User: My target is hypoxanthine phosphoribosyltransferase from Rikenellaceae: MAENIERIKLLDRKFKTMIPADEIDKAVQRVADQLNERYEGKTPIFLGVLSGAFLFLSDLVRKTKFDCRLAFVKISSYEGTQSTGQVKQHLGIDFDIEGKDIIIVEDIVETGHSMNYLLDYLKERKPASISICTLFFKPEKFLYEYNIDYVAMPIGNEFIVGYGLDYNQIGRNLKDIYVLDED

My starting binder is a nanobody: EVQLVESGGGLVQPGRSLTLSCAASGFTVSDYMVGWYRQAPGKQRELVALIHFDNIVYADSVKGRFTISRDNAKNSIYLQMNSLRPEDTALYYCAKINNPYDENSWENKTYWGQGTQVTVSS

Here is the predicted structure of the unmutated complex.
């Protein structure tokens, strides 16, 4: 049965259904199945990248069949000391990952710059492994050569919202993925 | 051992069509993100098309003109190129993009074929 196309307005922009929630769930289940095979008998750390990945991570971990730990980071810029009156936040990683299996969970990888920064940062802490798990991947935008281990859905250059992804901080709670529908 | 062997390139006139083939071995094409990239002289390698399970993605420059397909029985992928333009001239590579069983995701694990030349010229 085909899903109904819903049109919505978020602030000043119009959107329409692109990927319904049941198709998202199927793609998340496929990724979970891959993780269940790879991490059988292991206890990896899921490292969720805030804020957009929170729904994907939540649904993903509840479909896994291995013990795991959860941690979170928020990527921010660093501007030096507090002498300027503005403090940059670090990645916020203050736990021991040496010798651990890490699964980075992201909502979308586009250019790959932020993921490359995170990957380099984690490598210096000598984990046993790092895997990249993303809900969406924009291969045409991607500027790097590192491997994206788990991809739920590759997409084109569409601007999308829902299921954790936002427009101006709005729309993360939408159950479906919507694409910008400008006429 | 992962191998990707492209074929079907050649010299064609603008507006004509060409079909590229990629025979894969060492992995099952339906289980991975696979597709076509191209590199024109003096330019960086760029995406043309990808297929991953039921999802297909095209670069904007080829949408509506190129079609990627997969034949699971032959473990092969294809690129049907219609309405070819001189700017489509490039070395076309078949690629296996992701490797979910490799522990070293920060390393380049994309597997490439040797490429097949497509030249669009009058």
């Amino acid at each position: 049965m085909a899903e109904n196309i819903e049109r919505i307005k978020l602030l000043d922009r119009k959107f329409k259904t692109m990927i319904p929630a049941d198709e998202i769930d199927k793609a998340v289940q496929r990724v979970a199945d891959q993780l269940n095979e790879r991490y059988e008998g292991k206890t990896p750390i899921f490292l969720g990248v805030l804020s957009g990945a929170f729904l994907f991570l939540s649904d993903l971990v509840r479909k896994t069949k291995f013990d795991c730990r959860l941690a979170f980071v928020k990527i921010s810029s660093y501007e030096g000391t507090q002498s300027t009156g503005q403090v940059k936040q670090h990645l916020g990683i203050d736990f021991d990952i040496e010798g651990k299996d890490i699964i980075i969970v992201e909502d979308i990888v586009e250019t790959g710059h932020s993921m490359n920064y995170l990957l380099d940062y984690l490598k210096e802490r000598k984990p046993a492994s790092i895997s990249i798990c993303t809900l969406f991947f924009k291969p045409e935008k991607f500027l790097y050569e590192y491997n994206i281990d788990y991809v739920a859905m590759p997409i084109g250059n569409e601007f999308i919202v829902g299921y954790g992804l936002d427009y101006n901080q709005i729309g993360r709670n939408l159950k479906d993925i919507y694409v910008l529908d400008e006429d | 051992e992962v191998q990707l062997v492209e074929s079907g390139g050649g010299l064609v006139q603008p507006g004509r069509s060409l079909t590229l083939s990629c025979a894969a071995s060492g992995f099952t094409v339906s289980d991975y993100m696979v597709g076509w990239y191209r590199q024109a002289p003096g330019k960086q390698r760029e995406l043309v098309a990808l297929i991953h399970f039921d999802n297909i993605v095209y670069a904007d420059s080829v949408k509506g003109r190129f079609t990627i397909s997969r034949d699971n029985a032959k473990n092969s992928i294809y690129l049907q190129m219609n309405s070819l333009r001189p700017e489509d001239t490039a070395l076309y590579y078949c690629a296996k993009i992701n490797n979910p069983y490799d522990e070293n995701s920060w390393e380049n694990k994309t597997y490439w074929g040797q490429g097949t030349q497509v030249t669009v010229s009058s």

Where does it sit?

Reply: It is modelled across the target's I130 strand and the loops spanning F137 to N157, with helix residues R30, E37 and K123 at the edges. Numbering is sequential along each chain, not by an antibody scheme. All structures and effects here are computed predictions, plausible but unverified by measurement. Each candidate mutates the template, meaning the best nanobody so far.

User: W106 in CDR3 rests against target K123 and I130. What's the likely effect of W106F?

Reply: Likely a large loss in binding, with no reliable placement on the target. Phenylalanine is still aromatic, but may be too small to cover the same surface.

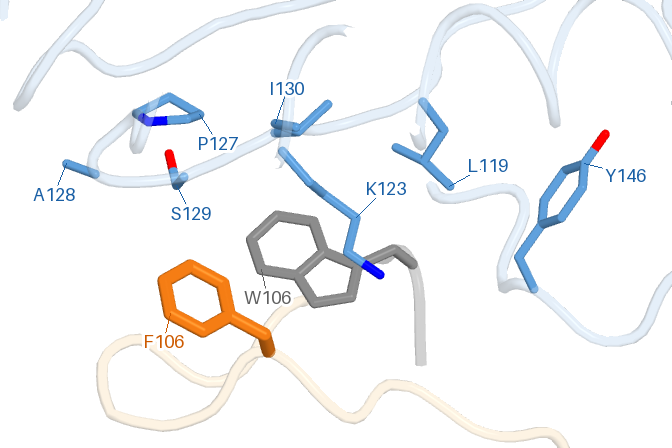
W106F laid onto the template's pose near target K123 and I130, with the old side chain gray, the new one orange and target residues blue. In every panel, a dashed line is a polar contact in that particular model; the text goes by what most predictions agree on, which may be fewer bonds.

User: In CDR2, F53 touches target R30, and V57 touches target P154 and I155. In CDR3, N98 hydrogen-bonds to the target's D149 backbone. Is F53E+V57W+N98S tighter or looser than the template?

Reply: Much looser, by prediction, and its position is uncertain. Added charge, added bulk or a lost hydrogen bond could each be responsible.

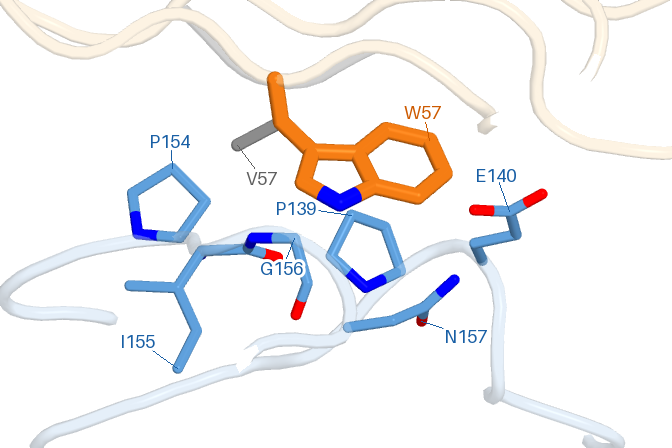
V57W laid onto the template's pose near target P139, P154 and I155.

User: In CDR3, I97 grazes target N147, E107 grazes target E145 and N147, and P100 lies against target Y150, hydrogen-bonding through its backbone. Assume I97F+P100L+E107R is introduced. Is binding predicted to drop?

Reply: Yes, sharply, and no dependable complex emerges. P100 has the most contact to lose, but this candidate cannot separate the three mutations.

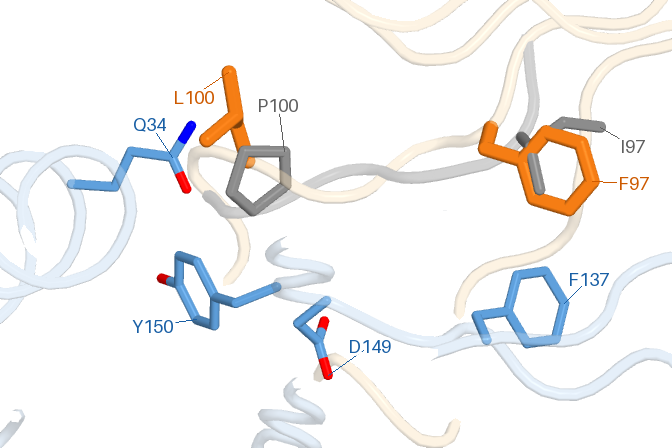
P100L and I97F near target F137, D149 and Y150.

User: A59 in CDR2 brushes target E140. Quick check on A59K+P100I+W106Y, which also changes the residues facing target Y150, K123 and I130: gain, loss, or wash?

Reply: A large predicted loss, with no settled pose. Replacing two closely packed CDR3 residues is a plausible cause, though the lysine may contribute.

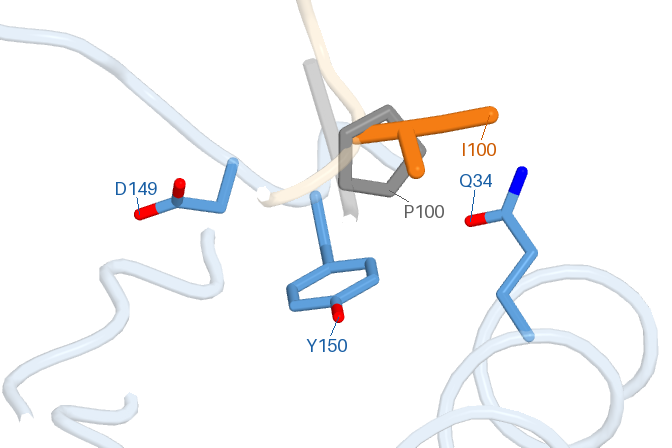
P100I near target Q34, D149 and Y150.

User: N108 in CDR3 leans on target E145. What's the likely effect of N108P?

Reply: Likely a gain in binding, so N108P enters the template. Proline touches the same glutamate, so contacts don't explain the gain. The loop may simply take its bound shape more readily without asparagine.

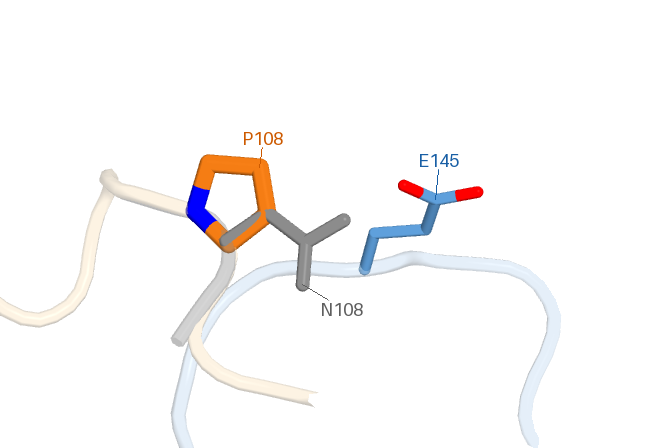
N108P beside target E145.

User: Is P100M, replacing the proline against target Y150, tighter or looser than this new template?

Reply: Predicted to be far looser, with no trustworthy pose. Methionine is hydrophobic too, but lacks the ring that restricts proline's backbone and may shape CDR3.

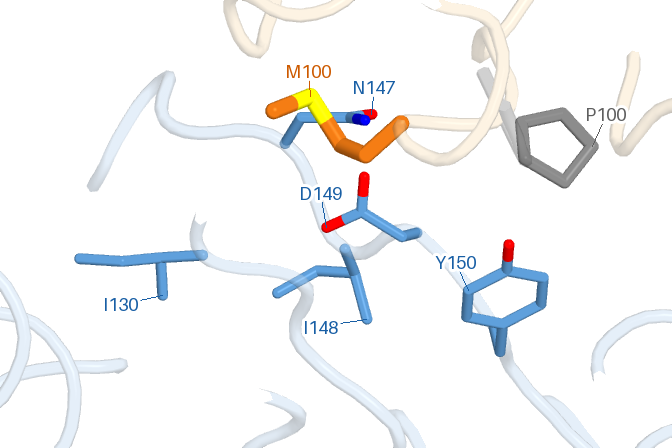
P100M laid onto the template's pose near target D149 and Y150.

User: M33 in CDR1 contacts target F137 and P154. With M33V, is binding predicted to drop?

Reply: Yes, steeply, and the nanobody has no clear placement. Short, branched valine probably cannot reach across this hydrophobic patch as methionine does.

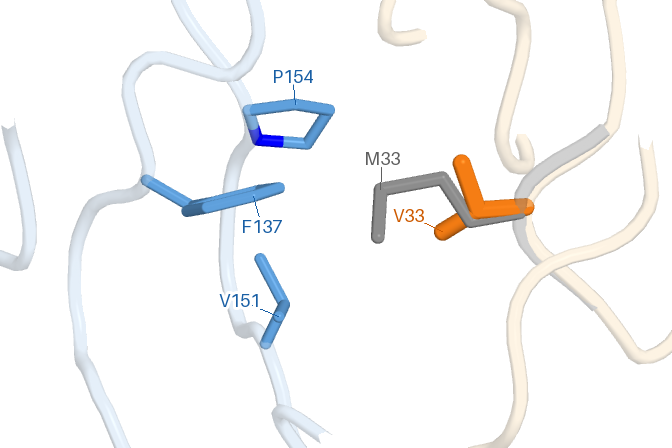
M33V laid onto the template's pose near target F137, V151 and P154.

User: E103 in CDR3 only skims target I130. E103M: gain, loss, or wash?

Reply: A predicted loss, even though methionine lies against target R38 and S129 and forms a backbone hydrogen bond with target I130. Giving up a negative charge near that arginine may cost more than the packing returns.

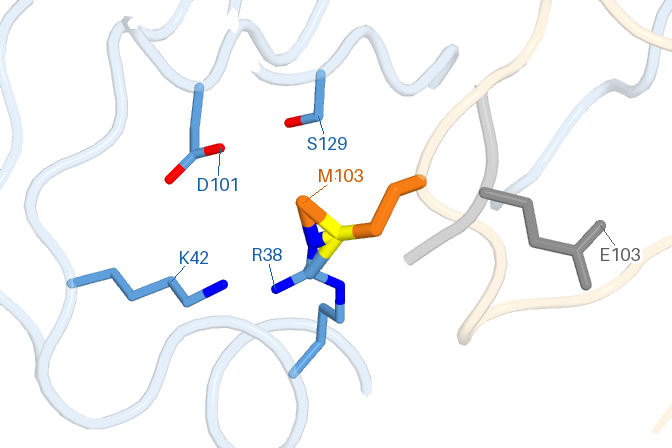
E103M near target R38 and S129.

User: What's the likely effect of P100V, at the contact with target Y150?

Reply: Likely a large loss in binding, with the pose unresolved. Valine is close to proline in size, which suggests that similar bulk cannot substitute for the ring.

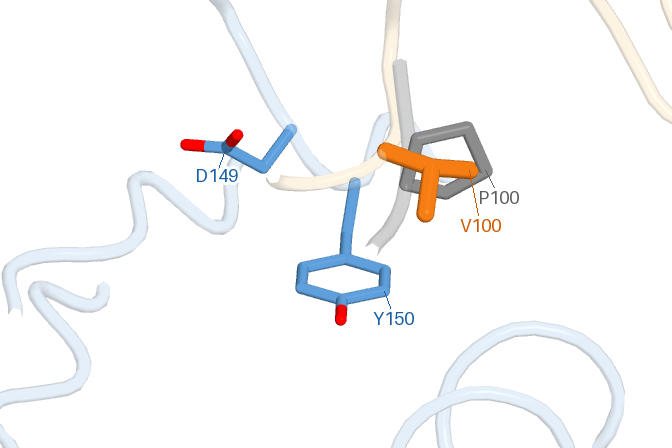
P100V near target D149 and Y150.

User: With N108P in place, is W106F, facing target K123 and I130, tighter or looser than the template?

Reply: Again predicted to be far looser, without a reliable pose. The nearby proline apparently does not relieve the need for tryptophan.

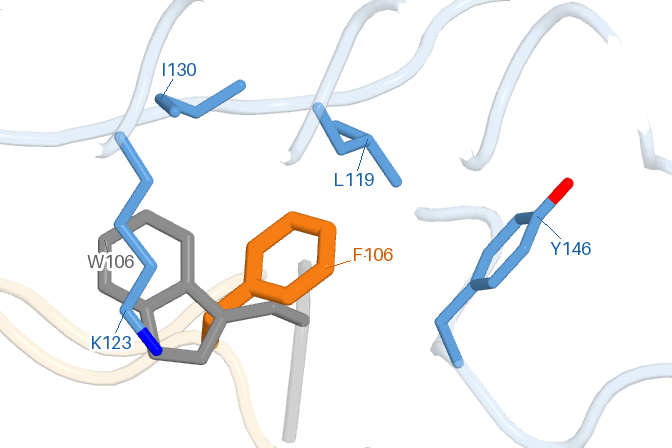
W106F near target L119, K123, I130 and Y146.

User: N55 in CDR2 touches target P154. Assume N55R is introduced. Is binding predicted to drop?

Reply: No, it's predicted to rise, and N55R joins N108P in the template. Arginine forms a salt bridge with target E23, lies along target M153 and P154, and hydrogen-bonds to the latter's backbone. Its length and charge probably suit this mixed surface.

Nearby, nanobody H52 gains a hydrogen bond to the target's V151 backbone. Nanobody D54 gains a salt bridge with target R30, though it also nears the like-charged E23.

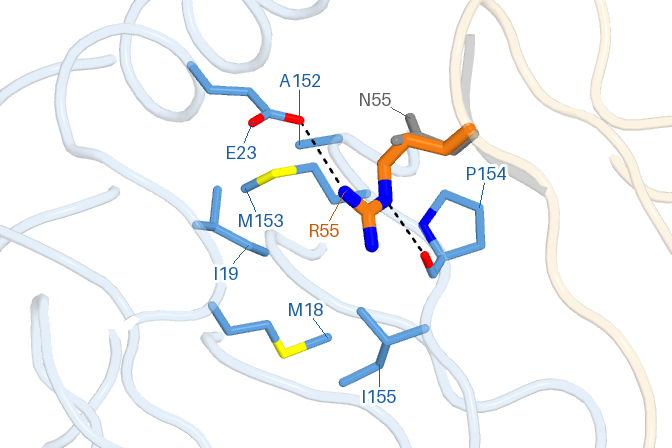
N55R near target E23, M153 and P154.

User: P100S puts a small polar residue where proline meets target Y150. Gain, loss, or wash?

Reply: A large predicted loss. Serine holds no stable contact, and farther away, nanobody L50 and H52 lose their packing against target P154 and V151, respectively. A more flexible CDR3 may shift how the whole nanobody sits, even though its W106 gains contact with target S129.

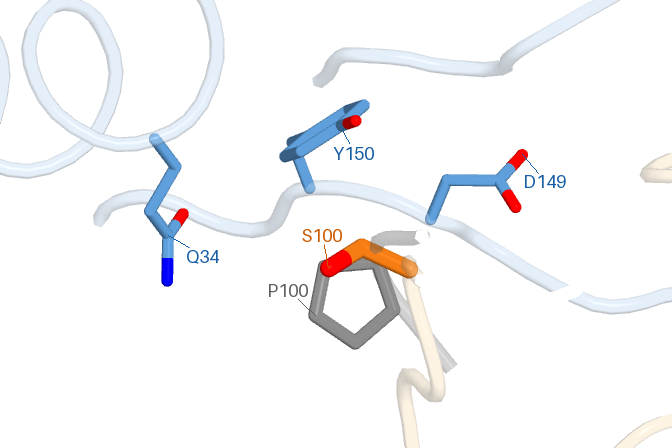
P100S near target Q34, D149 and Y150.

User: In the template's CDR3, E103 now touches target S129 and pairs backbones with target I130. P108 rests on target E145, and T110 has no lasting contact. What's the likely effect of E103D+P108G+T110I?

Reply: Likely a gain in binding, so all three enter the template, with glycine replacing the earlier proline. D103 forms a salt bridge with target R38, G108 lightly brushes target E145 to N147, and I110 just reaches target E145. Nanobody S105 loses a hydrogen bond to the target's I132 backbone. The salt bridge is a plausible cause and fits the E103M result, but no mutation can be credited alone.

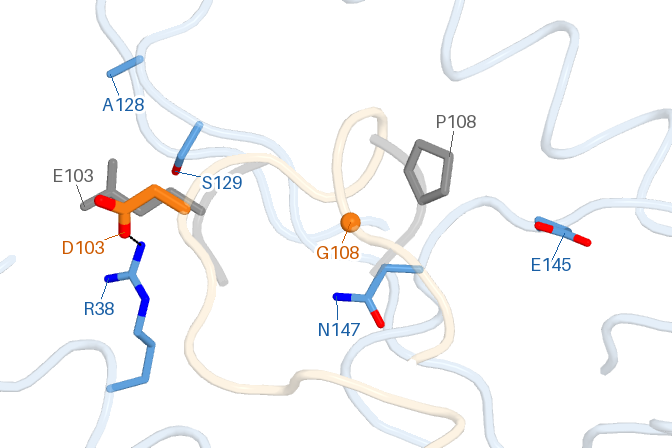
E103D and P108G near target R38, S129 and E145.

User: S105 in CDR3 pairs backbones with target I130 and N147, while its hydroxyl bonds to target D149 and the I130 backbone. Is S105A tighter or looser?

Reply: Neither; predicted affinity is about the same, and the template keeps serine. Alanine retains the backbone pairing and packs against target I132, which may offset the lost hydroxyl. The backbone hydrogen bond to target Y150 passes from nanobody P100 to Y101.

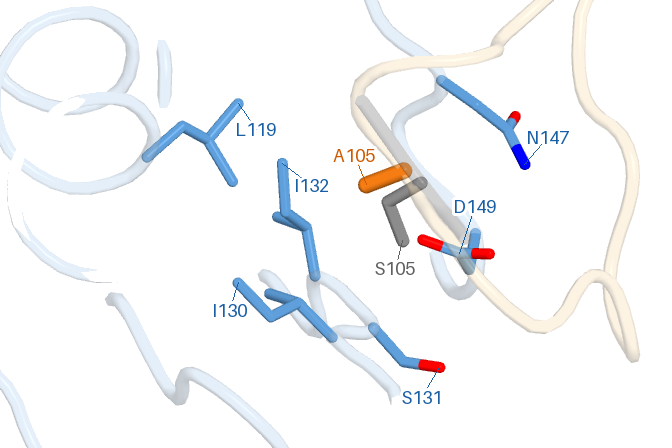
S105A near target I130, I132, N147 and D149.

User: Assume W106Y alone is introduced, at the contact with target K123 and I130. Is binding predicted to drop?

Reply: Yes, greatly. Tyrosine touches both residues too, so the contacts alone don't explain it. As with phenylalanine, a single ring probably fills the site less well than tryptophan's fused pair.

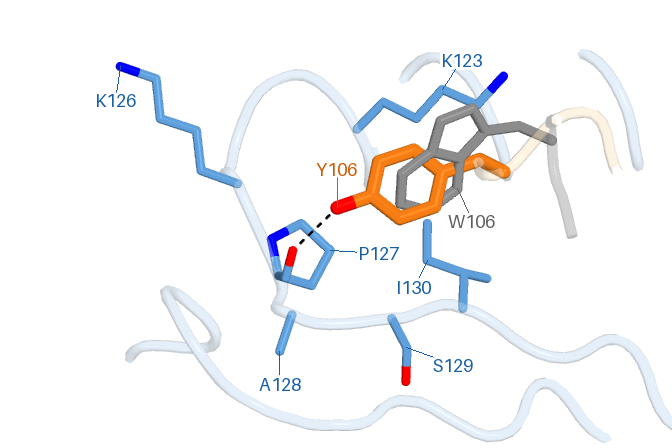
W106Y near target K123 and I130.

User: I97 in CDR3 makes only glancing contact with target N147. I97F by itself: gain, loss, or wash?

Reply: A large predicted loss. Phenylalanine reaches target F137, but nanobody N99 loses its backbone hydrogen bond to target N147, and nanobody L50 comes off target P154. The bulkier ring may wedge the surfaces apart.

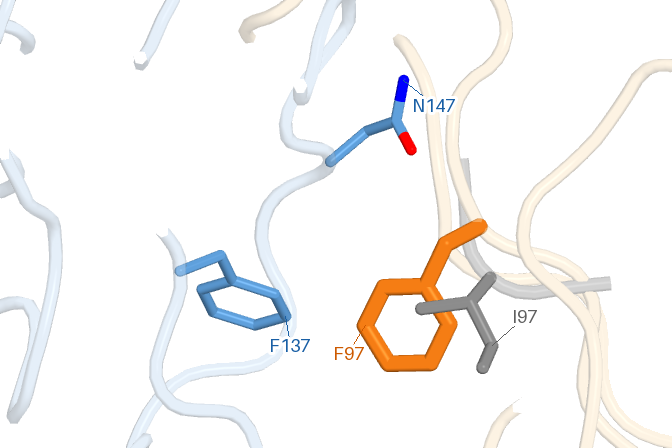
I97F near target F137 and N147.

User: Which design comes out best overall?

Reply: The one carrying N55R+E103D+N108G+T110I, which has a confidently modelled interface and is predicted to bind far better than the start: EVQLVESGGGLVQPGRSLTLSCAASGFTVSDYMVGWYRQAPGKQRELVALIHFDRIVYADSVKGRFTISRDNAKNSIYLQMNSLRPEDTALYYCAKINNPYDDNSWEGKIYWGQGTQVTVSS

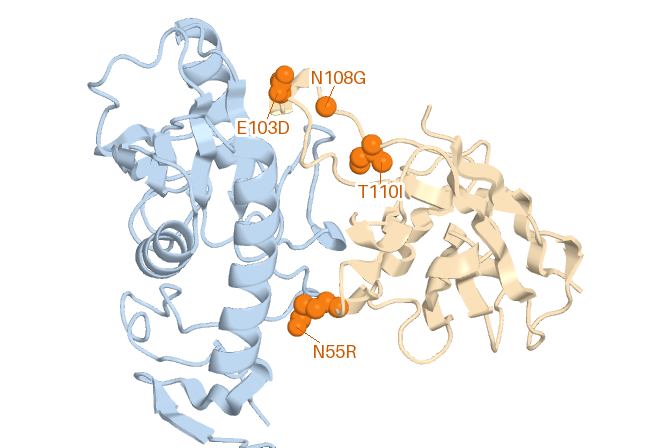
The whole final complex, with the target pale blue, the nanobody pale orange and side chains that differ from the start as orange spheres.

User: What does this target want from a binder?

Reply: The predictions favor tryptophan at 106 against target K123 and I130, proline at 100 against target Y150, and methionine at 33 across target F137, V151 and P154. At 105, backbone pairing seems to matter most, and either serine or alanine serves.

Around those anchors, they favor arginine at 55 along target M153 and P154, although its salt bridge to target E23 does not persist in the final model. They also appear to favor an acidic residue at 103 near target R38, with aspartate supported only alongside G108 and I110.

They argue against smaller aromatics at 106, replacing P100, shortening M33 to valine, methionine at 103 and a bulky ring at 97. A new contact is not expected to help if it costs a useful charge or disturbs the fit elsewhere.